# Designing a helical minibinder against a Vibrio DUF968 protein

How can a small helical protein grip a surface where greasy side chains sit among polar and charged ones? This site on a DUF968 domain-containing protein from Vibrio mixes aromatic rings and leucines with serines, asparagines and glutamates. A binder has to cover the nonpolar parts while compensating any polar group that it cuts off from water.

Target sequence: MIVTNTFNENLSEESKQNWLSYWNHFNNNEYQFCAEHNCINKHHHGVLVKQTGFSDDRLFVIPLCKEHSANFLNPIELDEKVSVVPAELSL

Starting binder, 69 residues: QSAEERRKEATRAIFEAEIEELLKLESPAEILMGFRELMEAALRSMDAKLIETVFLRQLKAKKEIEAAQ

Folding the sequences together gives this model.
Amino acid sequence: MIVTNTFNENLSEESKQNWLSYWNHFNNNEYQFCAEHNCINKHHHGVLVKQTGFSDDRLFVIPLCKEHSANFLNPIELDEKVSVVPAELSL
Amino acid sequence: QSAEERRKEATRAIFEAEIEELLKLESPAEILMGFRELMEAALRSMDAKLIETVFLRQLKAKKEIEAAQ
Repeated sequence: MIVTNTFNENLSEESKQNWLSYWNHFNNNEYQFCAEHNCINKHHHGVLVKQTGFSDDRLFVIPLCKEHSANFLNPIELDEKVSVVPAELSL
Repeated sequence: QSAEERRKEATRAIFEAEIEELLKLESPAEILMGFRELMEAALRSMDAKLIETVFLRQLKAKKEIEAAQ
């Protein structure tokens, strides 16, 4: 799955930390790594993304390391073990 | 300030007022359901500041409800 940045550069550090906790909640805190398929760094932020190639406006949360979160300029291919979480789920 | 930015600011004010009304409800379940509906609307708006506001206020409310139980 390939995803693109939406407006994560406009979200606060607090928001990105809480989006990570949100993602971890739906993944039972079991995956500790950045979602980029070649990355082995620990995740640091939850970020809001859209799925490439679909016309819907649905937003998903993925975990990224500090570097990939700060440099989300191009589409990211997700590791196959990473589940995306819709941003509208009830906590 | 463009008309679109003014509409976004007006929308944010409406959501802030609705959040204040939600927090007056007696039922934790109704408070959290109301936040879920506001969050769905915020996500559809694609307004980053609105999304952040509703998200952080929802988390604060959830923590306060859990602390009171």

All structures and binding outcomes described here come from computation, and none has been measured.

The binder faces the target with its second and third helices and the loop between them. On helix 2, M39 meets target W19, and L43 meets target A87 and E88. Binder M46, in the loop, rests against target L59. Helix 3 runs from target F7, past the target helix bearing E14, N18 and W19, to the target's last residue, L91. Each variant is made from the best design so far and compared with it.

## 1. R36D

Replacing arginine with aspartate on binder helix 2 raises predicted affinity. R36 only grazes target S90, whereas D36 forms a hydrogen bond with it. A carboxylate is a good acceptor for a serine's donor groups, and this pairing probably contributes to the gain. R36D is carried forward.

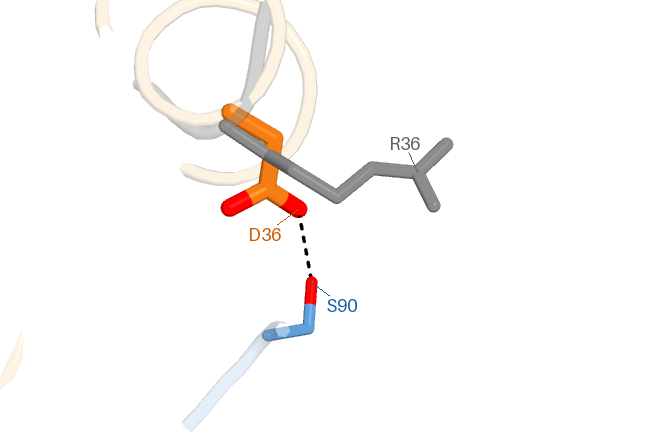
R36D beside target S90, with the old side chain in gray, the new one in orange and the target in blue. These views use one predicted model apiece and draw its polar contacts as dashes; the text counts only contacts that most of the models share.

## 2. E4L and E52D

With E4L on helix 1 and E52D on helix 3, the variant comes out far ahead in the prediction. Binder position 4 has no lasting target contact in either form. E52 already hydrogen-bonds to the backbone and side chain of target S12 and leans on S15. D52 keeps the S12 bonds, adds a hydrogen bond to S15 and nestles against target L11 and S12. Nearby, binder M46 gains contact with target F7, and binder A48 with target N10.

Aspartate is one methylene shorter than glutamate, so it may let this end of helix 3 settle closer. The contacts point toward E52D, but neither mutation is tested alone. Both are kept.

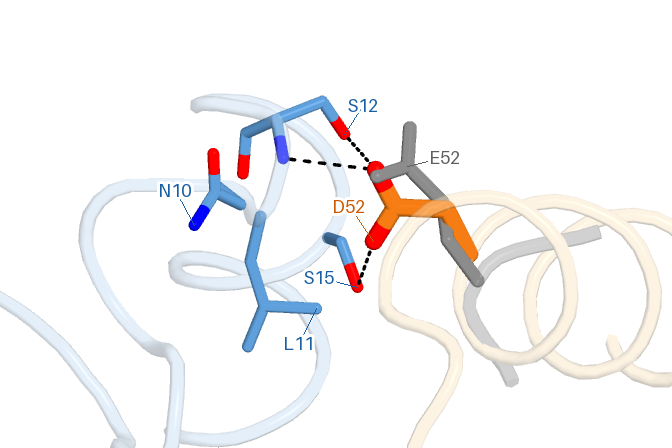
E52D among target N10, L11, S12 and S15.

## 3. F55Y and K62N

These two helix 3 mutations are expected to hurt badly. In the best design so far, F55 lies against target N18 and W19, while K62 rests on target L91 and hydrogen-bonds to its backbone. The variant cannot be placed reliably on the target, so its contacts are unknown. Tyrosine's added hydroxyl may lack room, and asparagine may be too short to reach L91, but their effects cannot be separated.

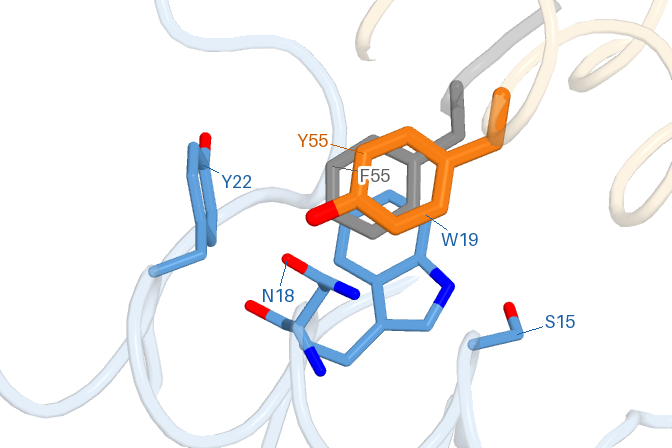
F55Y with target S15, N18, W19 and Y22.

## 4. L59M

Methionine in place of binder L59, on helix 3, underperforms in silico. The leucine contacts target N18. Methionine keeps that contact and also reaches target L91, and binder L56 now touches N18 too. These additions do not explain the loss, although holding a more flexible side chain still may carry a cost. Touching more of the target does not guarantee a better prediction, and leucine stays.

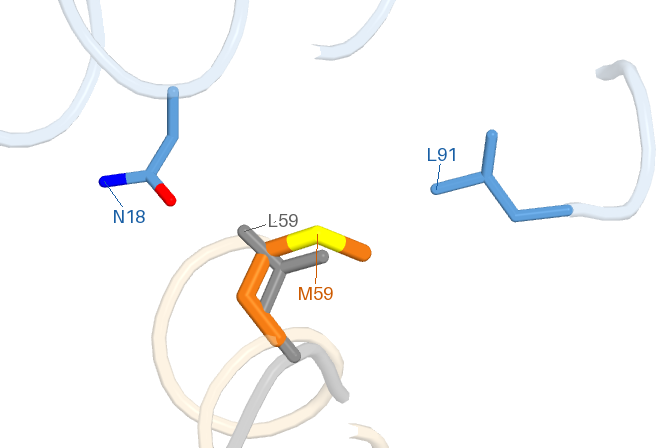
L59M near target N18 and L91.

## 5. D36Y and E40R

Predicted affinity is essentially unchanged when helix 2 takes D36Y and E40R. Y36 trades the hydrogen bond to target S90 for simple packing against it, and R40, like E40, only brushes target E88. The ring may make up for the lost bond, or a positive charge near E88 may offset a loss at position 36. With no clear gain, neither mutation is adopted.

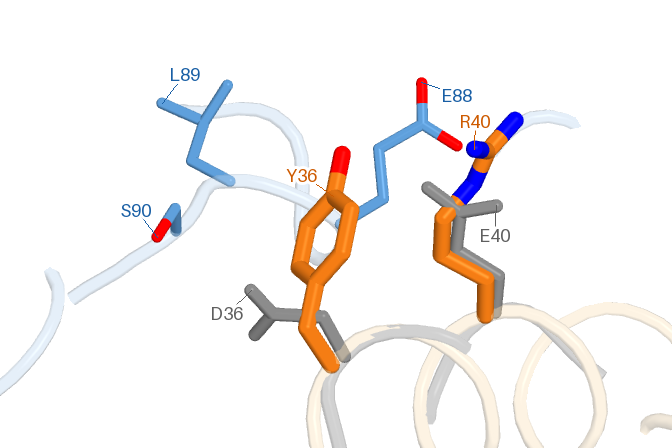
D36Y and E40R alongside target E88, L89 and S90.

## 6. D36T and K62R

Pairing D36T on helix 2 with K62R on helix 3 is expected to reduce affinity. T36 loses the hydrogen bond to target S90 and hardly reaches it. R62 preserves lysine's packing and backbone hydrogen bond at target L91. The visible loss is therefore at position 36, though a cost from the bulkier arginine cannot be excluded. The binder keeps D36 and K62.

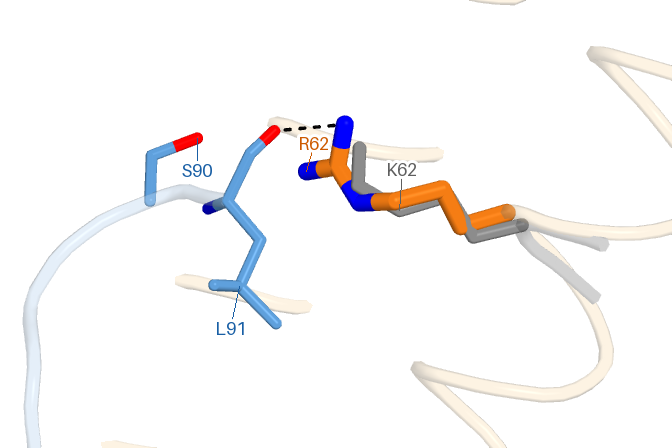
K62R next to target S90 and L91.

## 7. F55L and L56T

Predicted affinity falls sharply with these adjacent mutations on helix 3. Beforehand, F55 covers target N18 and W19, and L56 lies along target E14; afterward, no dependable bound arrangement emerges. Leucine is hydrophobic but lacks phenylalanine's broad, flat face. Threonine is smaller and more polar than leucine, and less suited to a helix. Either change could undermine the middle of the interface, and both are dropped.

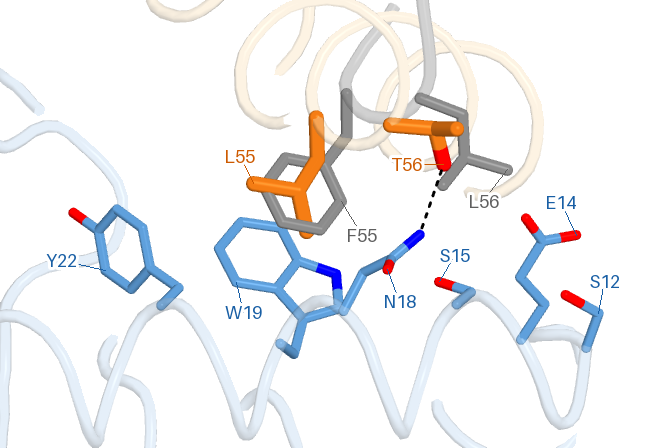
F55L and L56T facing target S12, E14, S15, N18, W19 and Y22.

## 8. F55V and L59Y

The variant carrying F55V and L59Y on helix 3 comes out far behind in the prediction. Both original residues touch target N18, and F55 also meets W19. The variant's placement is too uncertain for new contacts to be read. Valine plausibly leaves a hollow where the ring sits, and a tyrosine one helical turn away need not fill it. Neither is retained.

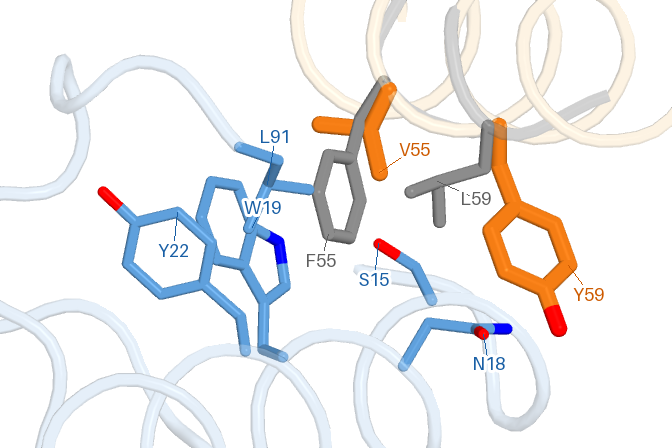
F55V and L59Y laid onto the earlier design's pose, with target S15, N18, W19, Y22 and L91.

## 9. D36R and L56K

Restoring arginine at position 36 while adding L56K on helix 3 is expected to reduce affinity greatly. R36 touches target S90 without aspartate's hydrogen bond. K56 still lies against target E14 and now forms a salt bridge with it. Elsewhere, binder E40 gains contact with target E88, while binder D52 loses its packing against target S12.

An exposed salt bridge often earns little, because both charges are already well served by water. Variant 1 suggests that R36 accounts for some of the loss, and the disturbance at D52 may add to it. The pair is set aside.

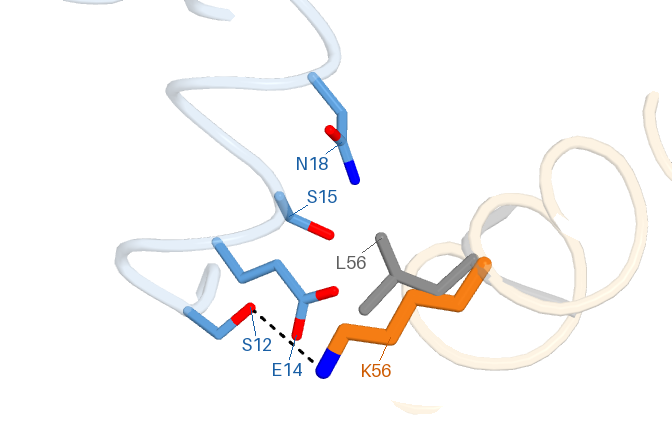
L56K with target S12, E14, S15 and N18.

## 10. D36Y and I51L

Combining D36Y with I51L on helix 3 gives a variant that underperforms by a wide margin in silico. Y36 gives up the bond to target S90 and only skims E88. L51 contacts target F7, as isoleucine does, and binder F55 gains contact with target S15. Because Y36 is tolerated in variant 5, suspicion falls on leucine's different branching. However, that variant also carries E40R, so the comparison does not isolate I51L. Both mutations are rejected.

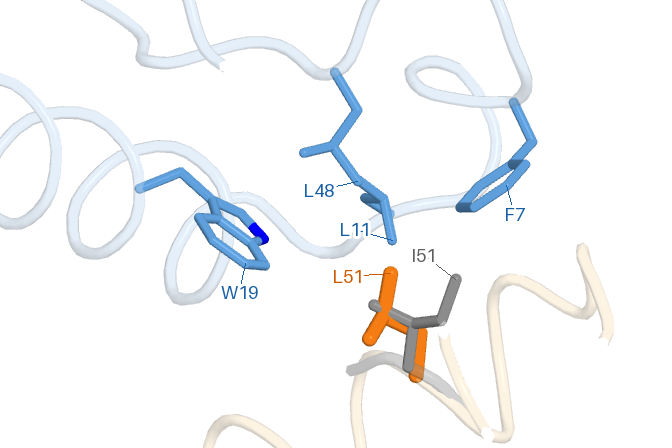
I51L amid target F7, L11, W19 and L48.

## 11. E40K and A41G

Together, these neighboring helix 2 mutations are expected to enhance affinity. The contacts offer little explanation: binder position 40 makes only glancing contact with target E88 before and after, and position 41 has no steady partner. Swapping a negative charge for a positive one near E88 could help at a distance, but the glycine's share is unknown. Both mutations join the best design so far.

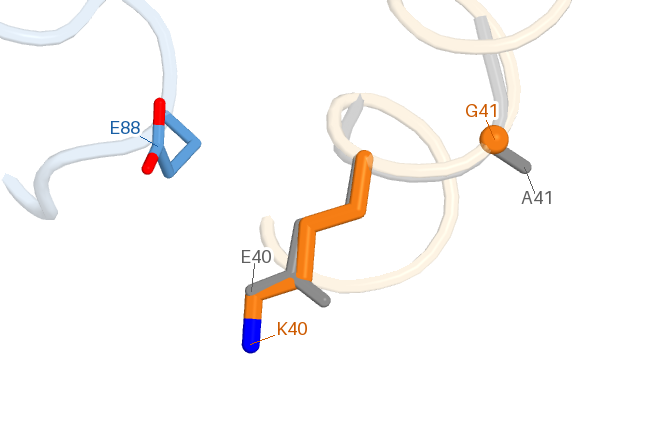
E40K and A41G with target E88.

## 12. L56I

Changing binder L56 to its isomer isoleucine makes predicted affinity fall steeply. Both side chains rest against target E14, so the contacts do not account for the difference. Isoleucine branches closer to the backbone, which may crowd helix 3 or alter its fit against the target helix. This single mutation shows that equal size and similar hydrophobicity are not enough here. L56 remains.

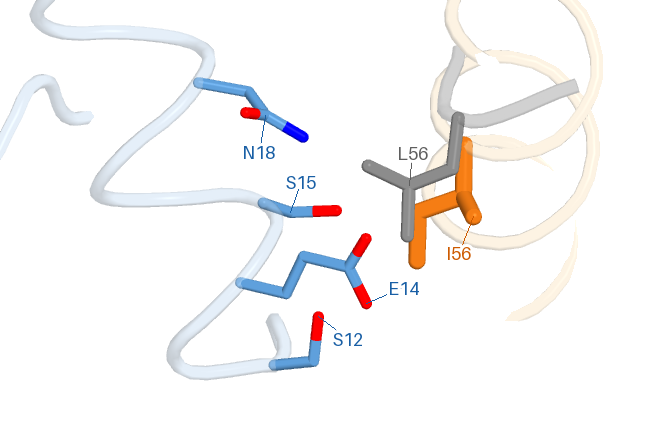
L56I beside target S12, E14, S15 and N18.

## 13. D52A and F55G

Trimming two helix 3 side chains with D52A and F55G is expected to hurt severely. No trustworthy complex is predicted. Alanine cannot reproduce aspartate's hydrogen bonds to target S12 and S15, while glycine offers no side chain to target N18 and W19 and tends to loosen helices. The variant probably loses polar and nonpolar anchoring together, in unknown proportions, and it is discarded.

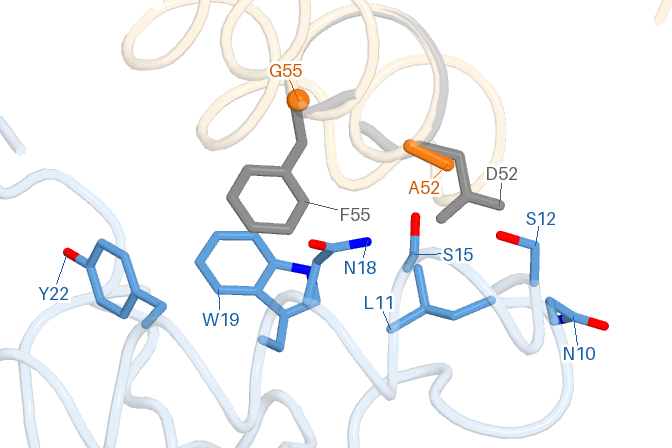
D52A and F55G laid onto the earlier design's pose, with target residues including S12, S15, N18 and W19.

## 14. I51H and L59Y

With I51H and L59Y on helix 3, the binder lands far behind in the prediction. Originally, I51 meets target F7 and binder L59 meets target N18, but the variant has no convincing position on the target. Histidine brings polar nitrogens to a hydrophobic contact, and tyrosine adds bulk. As in variant 8, L59Y comes with another mutation, so its own effect is unresolved. Neither change is kept.

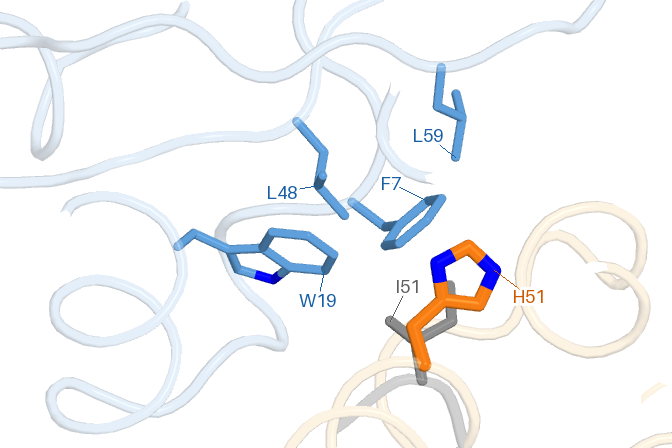
I51H among target F7, W19, L48 and L59.

## 15. D52Y and F55W

Enlarging two helix 3 side chains through D52Y and F55W causes a large fall in predicted affinity. The binding geometry is again uncertain. Tyrosine is probably too big for aspartate's place beside target S12 and S15, and tryptophan may crowd target N18 and W19. Every replacement of F55 so far, larger or smaller, accompanies a heavy loss. That suggests a close fit, although each comes with a second mutation. D52 and F55 stay.

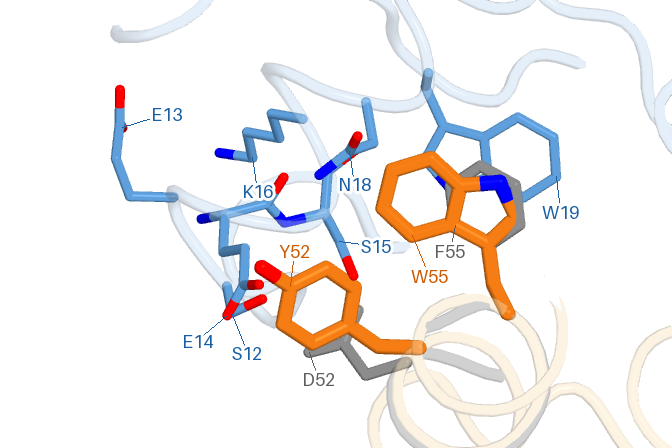
D52Y and F55W laid onto the earlier design's pose, with target S12 through K16, N18 and W19.

## 16. K8R

On helix 1, K8R comes out about level in the prediction. Neither lysine nor arginine makes sustained contact with the target, and the positive charge is conserved, so the interface probably senses little difference. The best design so far keeps K8.

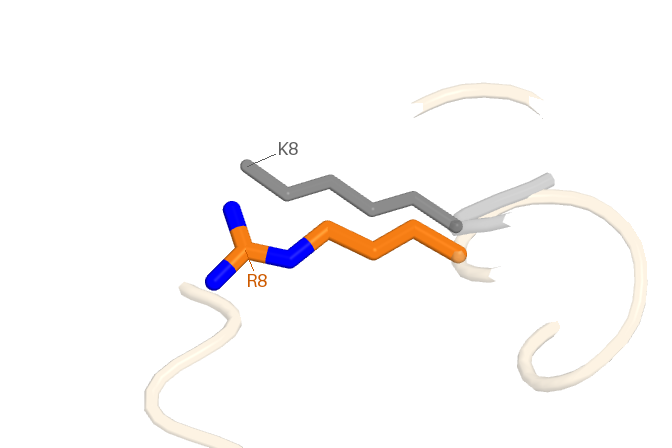
K8R, with no target residue close enough to be drawn.

## 17. K40N and K62L

This pair, K40N on helix 2 and K62L on helix 3, underperforms in silico. N40, like K40, sits at the fringe of target E88, but it carries no charge. L62 has no side-chain donor for the backbone of target L91 and scarcely reaches that residue. The lost hydrogen bond and packing are a likely cause, though removing the charge near E88 may also matter. Both lysines are retained.

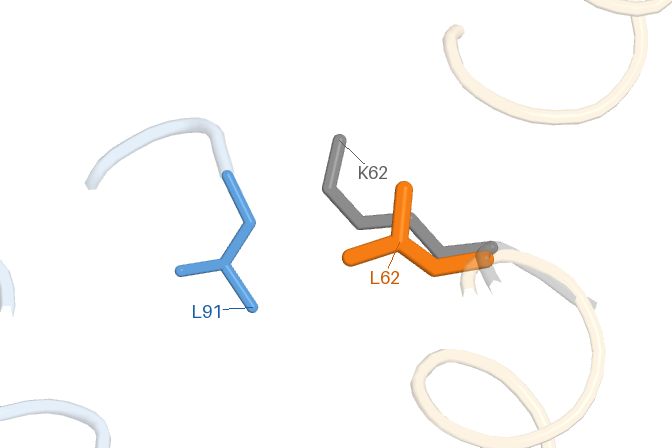
K62L near target L91.

## 18. D36R

Returning binder position 36 to arginine, with no other change, is expected to reduce affinity. R36 leans against target S90 but lacks the hydrogen bond made by D36. This mirrors variant 1 in a later background and supports a preference for aspartate over arginine, whether from that bond, charge or size. D36 is kept.

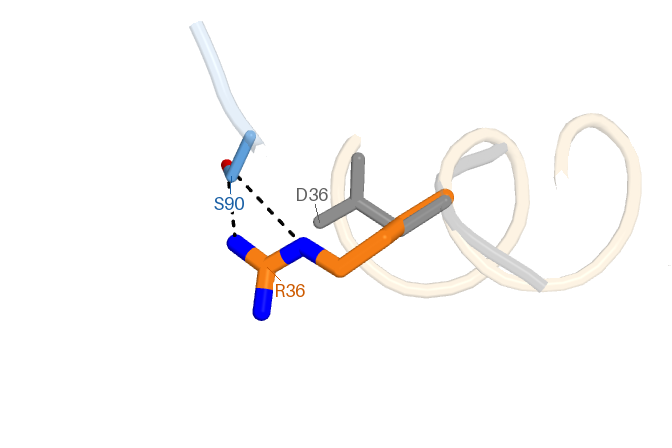
D36R beside target S90.

## 19. E9A

Predicted affinity holds roughly steady with E9A on helix 1. Neither glutamate nor alanine engages the target consistently here, which probably explains why removing a charge matters so little. The mutation is not carried forward.

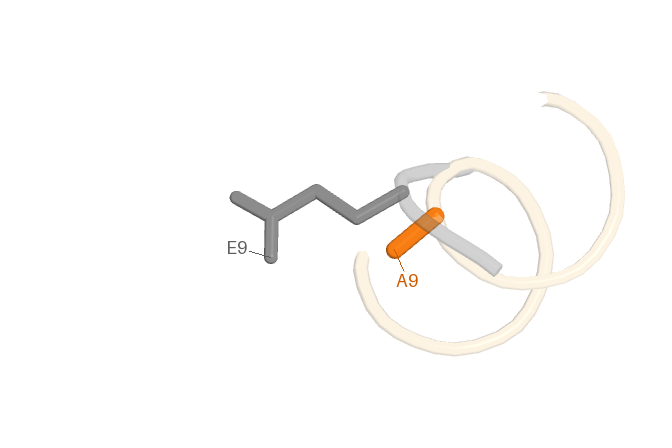
E9A, with no target residue near enough to be shown.

## The final design

The overall best is variant 11, which carries E4L, R36D, E40K, A41G and E52D. It comes out far ahead of the starting binder in the prediction, and its interface is modelled with confidence.

Final sequence: QSALERRKEATRAIFEAEIEELLKLESPAEILMGFDELMKGALRSMDAKLIDTVFLRQLKAKKEIEAAQ

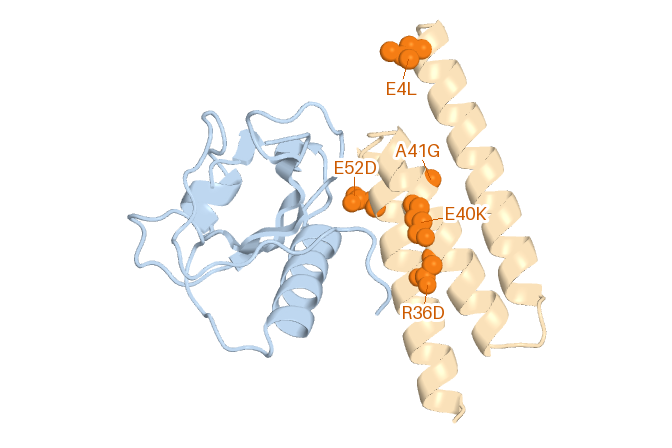
The whole final complex, with the target in pale blue, the binder in pale orange and the side chains that differ from the start as orange spheres.

## What this target wants from a binder

The predictions favor a closely fitted nonpolar center with hydrogen bonds around it. On binder helix 3, that means isoleucine at 51 against target F7, phenylalanine at 55 against target N18 and W19, and leucines at 56 and 59 against target E14 and N18, respectively. Binder M39, L43, M46 and A48 complete the modelled packing, though no variant tests them.

For the polar contacts, the predictions favor short carboxylates facing serines: binder D52 at target S12 and S15, and binder D36 at target S90. Position 36 appears somewhat forgiving, since tyrosine is tolerated there alongside E40R. A long hydrogen-bond donor at binder position 62, lysine in the final design, suits the backbone of target L91. Lysine at binder position 40 may help near target E88, but its gain is seen only together with A41G.

The predictions argue against variants that resize binder F55, against isoleucine at 56, methionine at 59 or arginine at 36, and against pairs of mutations that remove the hydrogen bonds at 52 or 62. The single mutations at positions 8 and 9 on helix 1 make little difference. At the interface, even a conservative swap can lower predicted affinity, and an extra contact or salt bridge is no assurance of a gain.